Designing a nanobody against a DUF4878 protein

A leucine on one of the target's helices sits against both the framework and a loop of the starting nanobody. That target is a DUF4878 domain-containing protein from the Nitrospinae/Tectomicrobia group, possibly just one domain of it. Every structure and binding verdict here comes from computation, not experiment.

Target: MAHLRSIRVGLAVGILGLWACGPGASTPEGIARRFMDRYYVAIDLRGARELCTGLALSKIDQQLELTRGVEINLDTRKPDVRYRLVDFKERGKLRKVFLFEGEVRVPKAGTYKKRCLITLREKGGAWKVSNFADQDTS

Starting binder: QVQLVESGGGLVQAGGSLRLSCAASGSLGSIPIMGWYRQAPGKQRELVAAILNWHIIIYADSVKGRFTLSRDNAKNTVYLQMNSLKPEDTAVYYCNVGNNKSYWGQGTQVTVSS

Computed backbone of the complex, before any changes:
Amino acid sequence: MAHLRSIRVGLAVGILGLWACGPGASTPEGIARRFMDRYYVAIDLRGARELCTGLALSKIDQQLELTRGVEINLDTRKPDVRYRLVDFKERGKLRKVFLFEGEVRVPKAGTYKKRCLITLREKGGAWKVSNFADQDTS
Amino acid sequence: QVQLVESGGGLVQAGGSLRLSCAASGSLGSIPIMGWYRQAPGKQRELVAAILNWHIIIYADSVKGRFTLSRDNAKNTVYLQMNSLKPEDTAVYYCNVGNNKSYWGQGTQVTVSS
Repeated sequence: MAHLRSIRVGLAVGILGLWACGPGASTPEGIARRFMDRYYVAIDLRGARELCTGLALSKIDQQLELTRGVEINLDTRKPDVRYRLVDFKERGKLRKVFLFEGEVRVPKAGTYKKRCLITLREKGGAWKVSNFADQDTS
Repeated sequence: QVQLVESGGGLVQAGGSLRLSCAASGSLGSIPIMGWYRQAPGKQRELVAAILNWHIIIYADSVKGRFTLSRDNAKNTVYLQMNSLKPEDTAVYYCNVGNNKSYWGQGTQVTVSS
């Protein structure tokens, strides 16, 4: 912060607004991408839980119960997951649905294409993931 | 309604091997969490191994390197290959399938004699 690499950066601090225009962390798409990052990429169930309500919350809580006593850490054999947004639809003003396609690379087993639907619902001015489900890619 | 059929338990000497299988049928949905739990007398049920999301396999520390979990998606069946068995592996082993609800098998006894 105190290290301004160039005069251009120092003069634009108030106008640059990168924090104000940020990556869209609170927008529906931003929350959906954070869920993808936490749940599918990092396998961070507790972090994913923070973004959830409804059926999504119930699914995460069930998985936390079923995995109690085992840490998912750097030594866990996790697939390499990359994803992209494929489609977006609105279902009324309070519900948004994102279709992601994931490429899952599993060492010694190959690369797989997977799809998931992430459903968000607005309640009380906040967007939360209300459901997530794998979708058949065929 | 989901139904689970477990098999493969039994009596084995320490250092031996067993292979458990669990076949799931019914209204499973797309890809559930599937795995094995065990409960020894006087102890709480604990996770042994499970398949989570998109090919993630997790193991309890006590079984890493000795047990291998695999899945046959065409048959909705998971297998637990248990090698280098120890007396402390003696327990009833339960298959579990879960999503927003948890389904348990009847359990299969594994007994490892010293």

Numbering is sequential along each chain, with no antibody scheme. The leucine is target Leu66. Each step edits the binder and is compared with the current lead, initially the starting design.

What do N53K and S102G do? In CDR2, Asn53 hydrogen-bonds to target Tyr39; in CDR3, Ser102 grazes target Gln62 and Leu66. The pair is far less likely to bind, by the model, and is dropped. No reliable pose emerges. A charged lysine may fit poorly beside Tyr39, but glycine could also loosen CDR3.

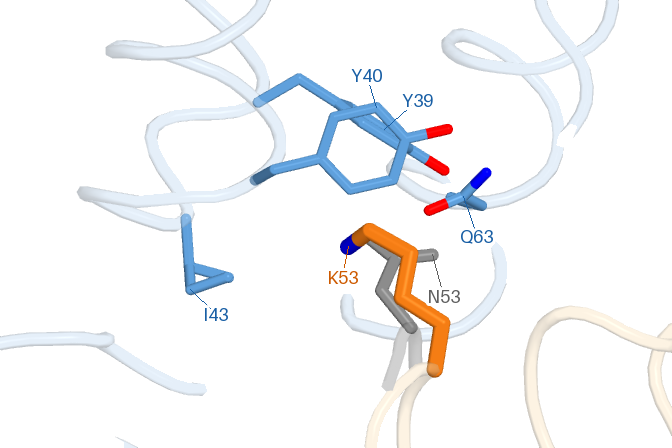
N53K near target Tyr39, Tyr40 and Ile43, with the old side chain gray, the new one orange and target residues blue. Each close-up shows one of several predicted models, with close polar atoms joined by dashes; the text counts only contacts that most of the models share.

How about N53I with H55Y? Asn53 rests on target Tyr39, and His55 on target Val106 and Tyr112. This design comes out ahead in the prediction and becomes the current lead. Ile53 covers target Tyr39, Tyr40 and Ile43, while Tyr55 adds target Val104 and hydrogen-bonds to Lys114. Either or both may help by burying more nonpolar surface.

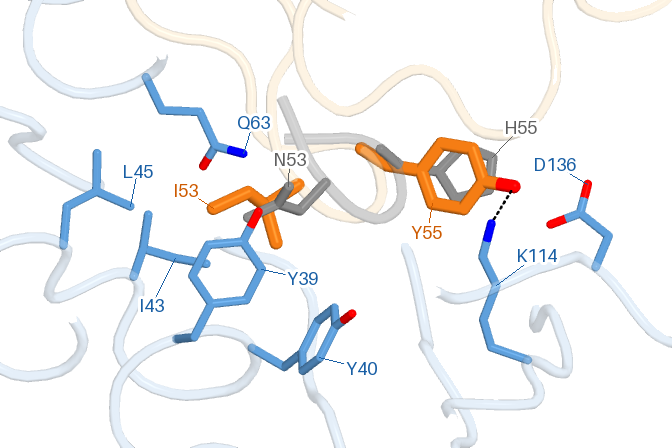
H55Y and N53I with target Tyr39, Tyr40, Ile43 and Lys114.

What follows from Y59S and N99D? Tyr59 in CDR2 skims target Val70, and Asn99 in CDR3 skims target Gln62. Together the edits are predicted to destabilize the complex and are discarded. Their contacts hardly change, though binder Ser30 loses a hydrogen bond to target Asp134, so the effect may be indirect.

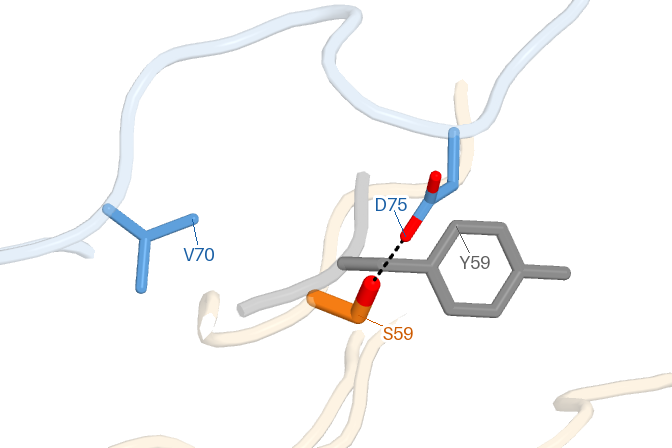
Y59S near target Val70 and Asp75.

And I33L with G98F? Ile33 in CDR1 lies against target Gln63 and Leu66, while Gly98 in CDR3 scarcely reaches Leu66. The result is expected to be a stronger binder, and both edits are kept. Leu33 retains only Leu66, but Phe98 spreads over target Lys59, Gln62, Gln63 and Leu66. The ring plausibly fills space that glycine leaves empty.

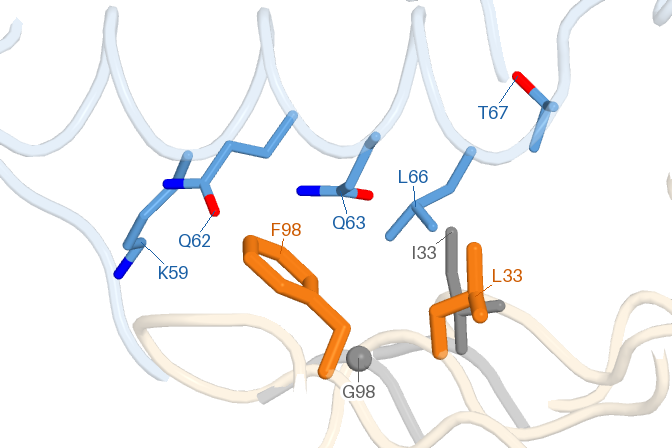
G98F and I33L against target Lys59, Gln62, Gln63 and Leu66.

How do I53L and Y59F fare? Ile53 touches target Tyr39, Tyr40 and Ile43; Tyr59 brushes target Val70. The prediction puts this pair behind the current lead. Leu53 loses Tyr40, and neighboring Trp54 loses target Tyr40 and Val81. Since Phe59 remains peripheral, the different branching at 53 is the likelier cause.

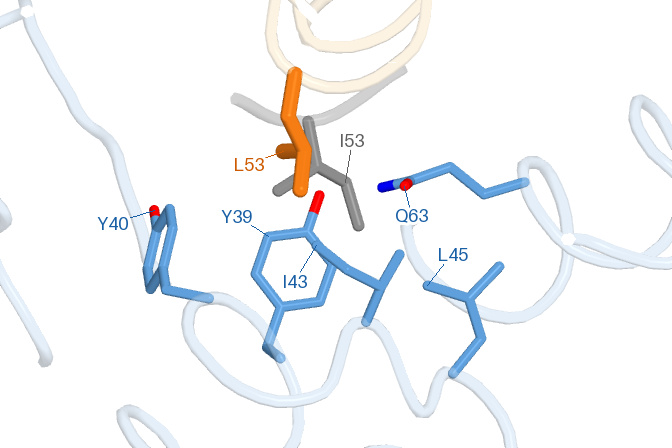
I53L beside target Tyr39, Tyr40 and Ile43.

What happens with Y55R and I56M? Tyr55 lies on target Val104, Val106, Tyr112 and Lys114, and Ile56 on target Ile43, Lys78 and Pro79. The edits are predicted to be damaging and are left out. Arg55 forms a salt bridge with target Asp136 but keeps only Tyr112, and Met56 shifts toward target Thr76. Binder Trp54 also loses its hydrogen bond to target Asp134. The salt bridge apparently cannot offset these changes.

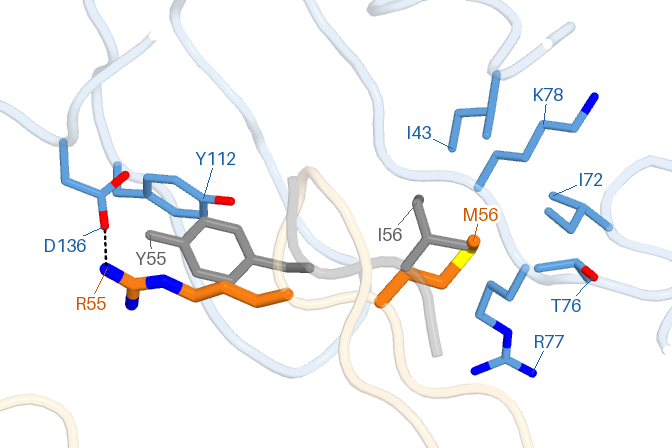
I56M and Y55R with target Ile43, Thr76, Tyr112 and Asp136.

Where do I53W and Y59N take the design? Ile53 nestles among target Tyr39, Tyr40 and Ile43, with Tyr59 just reaching target Val70. A much weaker binder is expected, so the current lead stands. Trp53 keeps the same partners, but binder Trp54 loses target Asp134. The bulky ring may displace its neighbor, though Asn59 could contribute.

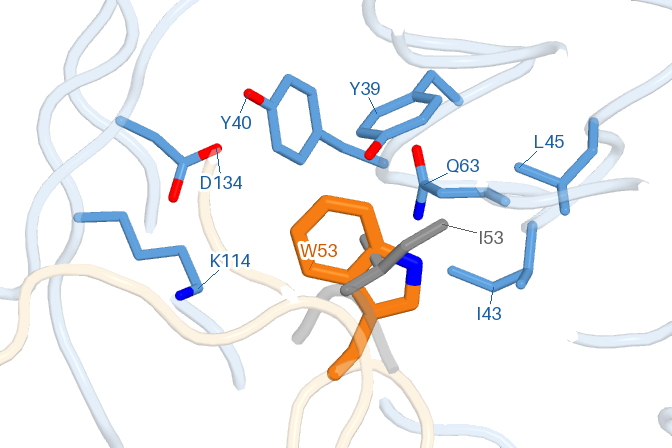
I53W near target Tyr39, Tyr40, Ile43 and Asp134.

What of I53F with Y55I? Ile53 meets target Tyr39, Tyr40 and Ile43, and Tyr55 hydrogen-bonds to target Lys114. This variant falls far behind in the prediction and is abandoned. Phe53 trades Tyr40 for target Leu45, Ile55 leaves Lys114 for target Arg77 and Pro79, and binder Trp54 loses target Val81 and Cys116. CDR2 seems to sit less snugly.

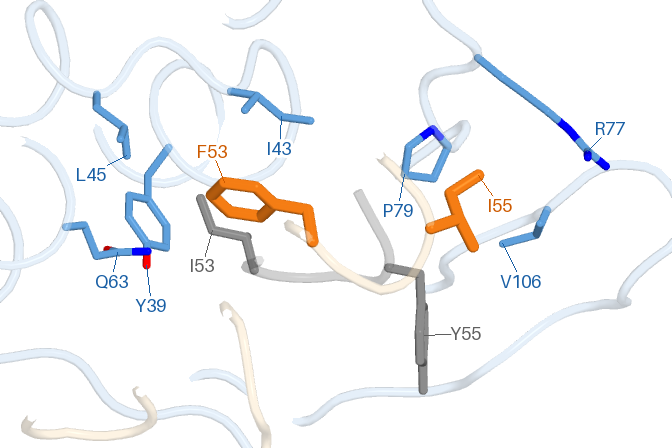
Y55I and I53F with target Tyr39, Leu45, Arg77 and Pro79.

What comes of I53Y and I56T? Ile53 covers target Tyr39, Tyr40 and Ile43, while Ile56 spans target Ile43, Lys78 and Pro79. By the model, binding becomes less likely, and the pair is set aside. Tyr53 exchanges Tyr40 for target Leu45, Thr56 keeps only Ile43, and binder Tyr55 loses target Lys114. Every aromatic at 53 has accompanied a setback, suggesting limited room.

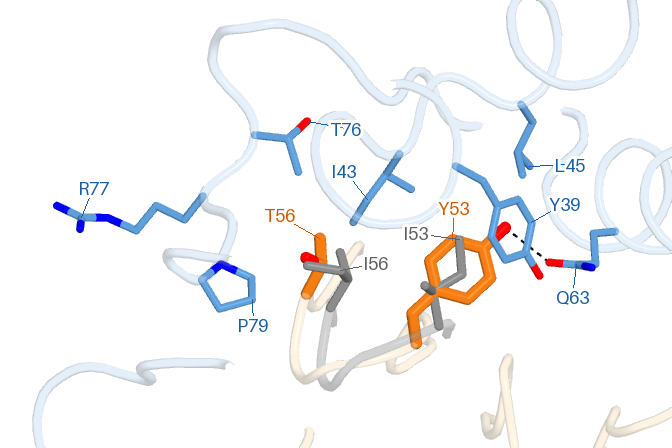
I53Y and I56T near target Tyr39, Ile43 and Leu45.

What is the effect of Y59F with N100S? Tyr59 grazes target Val70, and Asn100 in CDR3 grazes target Lys59 and Gln62. The edits are predicted to be tolerated, without gain, and are not adopted. Phe59 stays marginal, while the backbone of Ser100 hydrogen-bonds to Gln62. Such an edge bond may merely replace one to water.

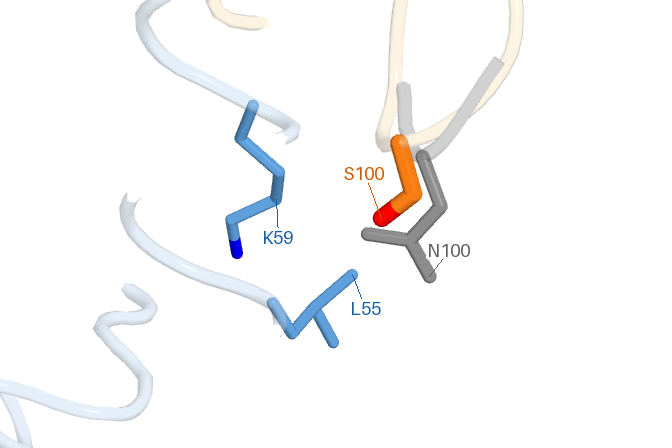
N100S near target Leu55 and Lys59.

How does the model judge P32L and N100T? Pro32 in CDR1 lightly touches target Tyr39 and Gln63, as Asn100 does target Lys59 and Gln62. The pair is predicted to stabilize the complex and joins the current lead. Leu32 lies on Lys59 and Gln63, and its backbone hydrogen-bonds to Gln63; Thr100 stays peripheral. Replacing proline frees a backbone NH and extends the side chain, a plausible source of the gain.

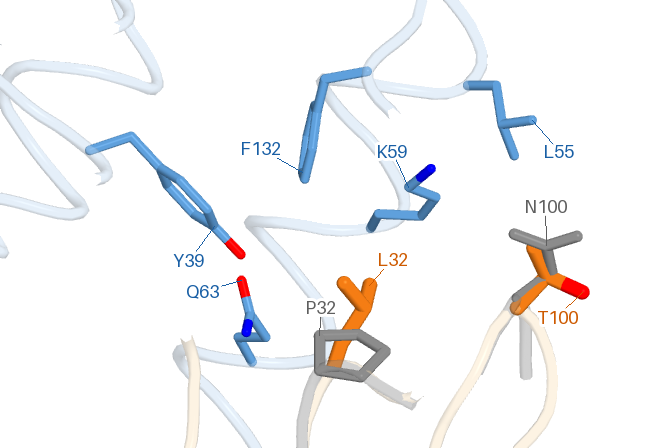
P32L and N100T with target Leu55, Lys59 and Gln63.

What about L32V and N99D? Leu32 holds target Lys59 and Gln63, and Asn99 skims Lys59. The prediction comes out about level, leaving the current lead in place. Val32 touches only Gln63, without the hydrogen bond, and Asp99 forms no salt bridge. Binder Thr100 settles onto Lys59, perhaps compensating.

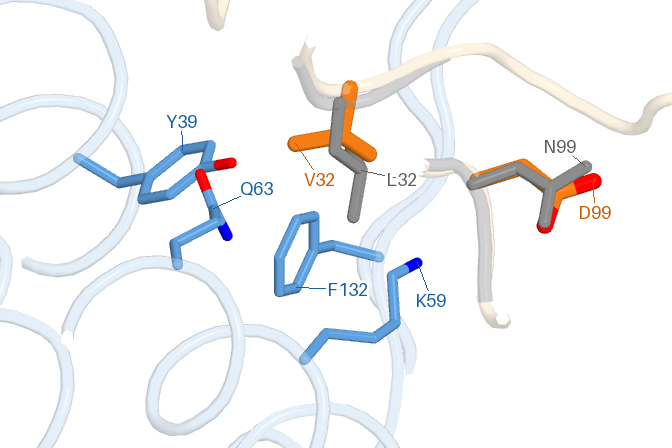
L32V and N99D near target Lys59 and Gln63.

How do I53N and Y55F compare? Ile53 contacts target Tyr39, Tyr40 and Ile43, while Tyr55 hydrogen-bonds to target Lys114. Binding is about as likely as before, by the model, and neither edit is retained. Asn53 hydrogen-bonds to target Tyr39 and Gln63, and Phe55 rests on target Val104 and Tyr112. Polar contacts at 53 can apparently substitute for packing, and the hydroxyl at 55 looks dispensable here.

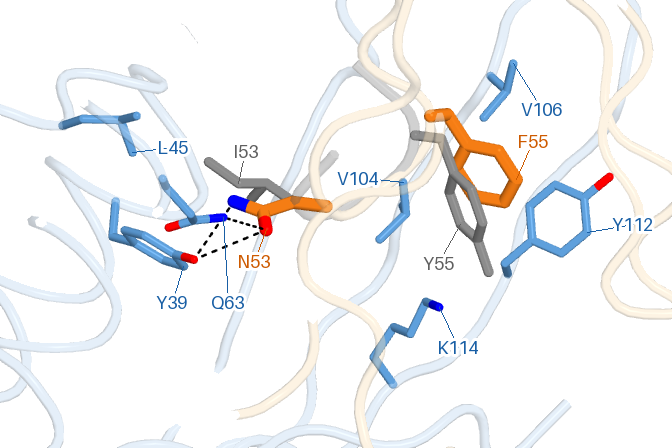
Y55F and I53N with target Tyr39, Gln63, Val104 and Tyr112.

What do Y59F and S102F bring? Tyr59 brushes target Val70, and Ser102 brushes target Gln62 and Leu66. The design is expected to be a weaker binder and is passed over. Phe102 presses on Gln62 and Leu66, but binder Trp104 loses Leu66 and Tyr55 loses its hydrogen bond to target Lys114. As Y59F appeared in a neutral pair earlier, crowding by Phe102 is the better guess.

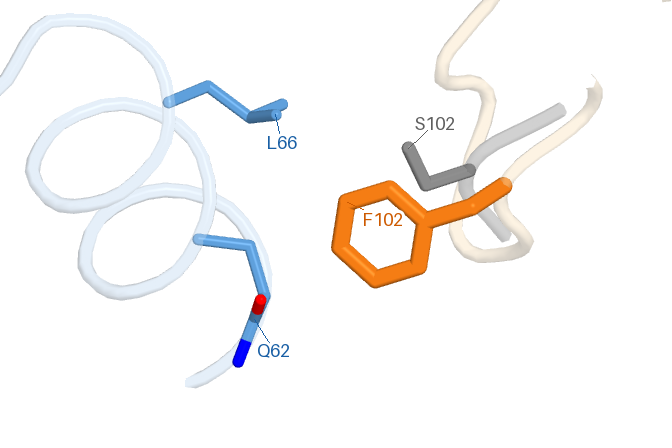
S102F against target Gln62 and Leu66.

What results from S30W and L33A? In CDR1, Ser30 hydrogen-bonds to the backbone of target Asp134, and Leu33 lies on target Leu66. These edits are predicted to be severely damaging and go no further. The model finds no dependable pose. Tryptophan may be too large there, alanine may leave a gap, or both.

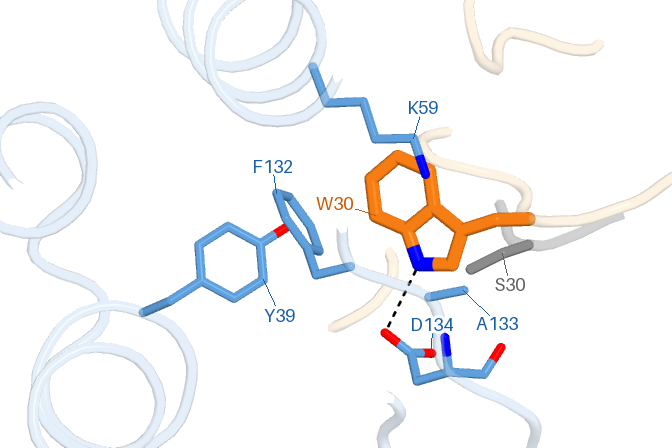
S30W near target Phe132, Ala133 and Asp134.

And I53M with W54E? Ile53 sits on target Tyr39, Tyr40 and Ile43. Trp54 lies among target Tyr40, Val81, Val104, Lys114 and Cys116 and hydrogen-bonds to Asp134. Predicted stability is roughly unchanged, so the current lead remains. Met53 keeps Tyr39 and Ile43, while Glu54 forms a salt bridge with Lys114 but approaches the like-charged Asp134. The contacts do not fully explain why losing the ring costs so little.

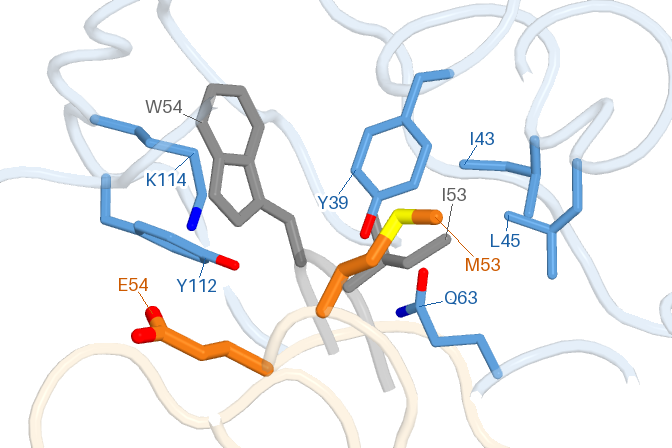
W54E and I53M near target Tyr39, Ile43 and Lys114, with the old binder overlaid on the new pose.

What happens under L32Y and L33E? Leu32 engages target Lys59 and Gln63, and Leu33 touches target Leu66. The model makes binding far less likely, and both are rejected. Tyr32 finds no stable contact, and Glu33 hydrogen-bonds to Gln63 while giving up Leu66. This helix face probably prefers moderate aliphatic side chains from CDR1.

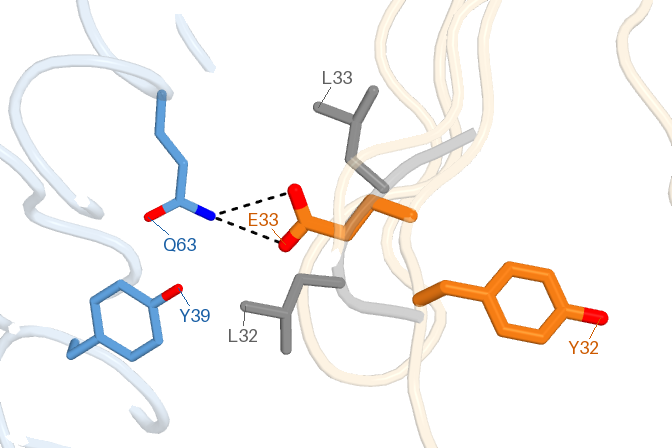
L32Y and L33E near target Tyr39 and Gln63, with the old binder overlaid on the new pose.

How do S30N and I56T turn out? Ser30 hydrogen-bonds to the backbone of target Asp134, and Ile56 touches target Ile43, Lys78 and Pro79. The pair is predicted to be advantageous and is carried forward. Asn30 keeps that bond, adds another to Asp134 and rests on target Ala133. Thr56 retains only Ile43, but binder Ile57 gains a backbone-to-backbone hydrogen bond with target Arg77. These polar links may outweigh the lost packing. I56T fared differently alongside I53Y, so its own share is uncertain.

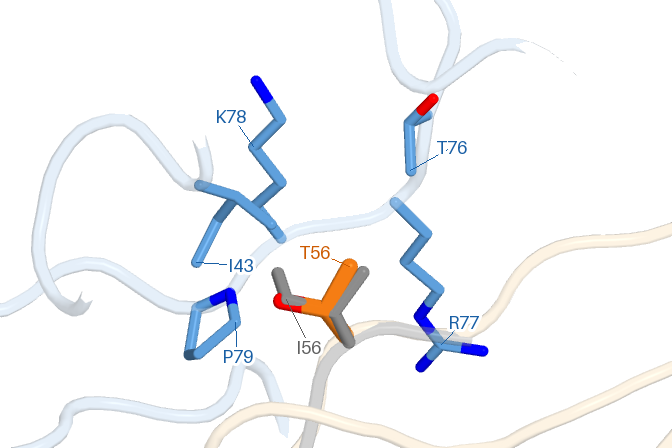
I56T near target Ile43, Arg77, Lys78 and Pro79.

That design is the overall best, carrying S30N, P32L, I33L, N53I, H55Y, I56T, G98F and N100T. It comes out far ahead of the start in the prediction, with a confidently modelled interface.

Final binder: QVQLVESGGGLVQAGGSLRLSCAASGSLGNILLMGWYRQAPGKQRELVAAILIWYTIIYADSVKGRFTLSRDNAKNTVYLQMNSLKPEDTAVYYCNVFNTKSYWGQGTQVTVSS

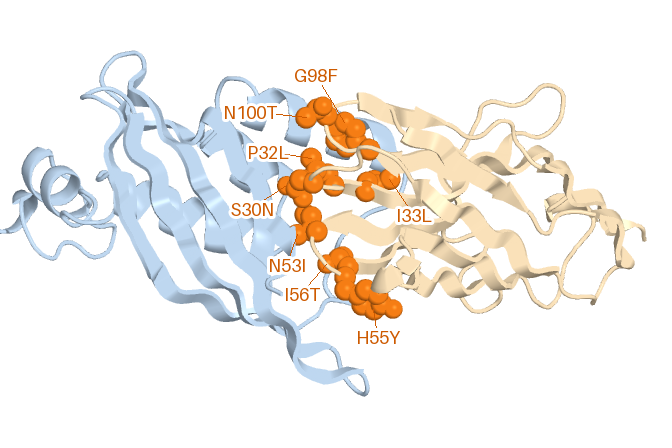
The final complex, with the target pale blue, the binder pale orange and side chains that differ from the start as orange spheres.

So what does this target want? The predictions favor covering its helix from Lys59 to Thr67 with binder Phe98 and an aliphatic residue at 32, keeping leucine at 33, and retaining framework Tyr37 and Trp104 on target Leu66. Binder Leu47 and Ile58 cover target Thr67 and Val70. In CDR2, they favor isoleucine at 53 against target Tyr39, Tyr40 and Ile43, though asparagine and methionine hold level in particular pairs. Binder Trp54 fills the space by target Val81 and Cys116, with glutamate a tolerated alternative, and an aromatic suits 55. Target Asp134 is best met by a small polar residue such as Asn30, and target Arg77 by the binder's backbone at 57.

Because edits came in pairs, the warnings are inferences. The predictions argue against aromatics, lysine or leucine at binder 53, bulky rings at 30, 32 and 102, alanine or glutamate at 33, arginine or isoleucine at 55, and small polar replacements for Tyr59.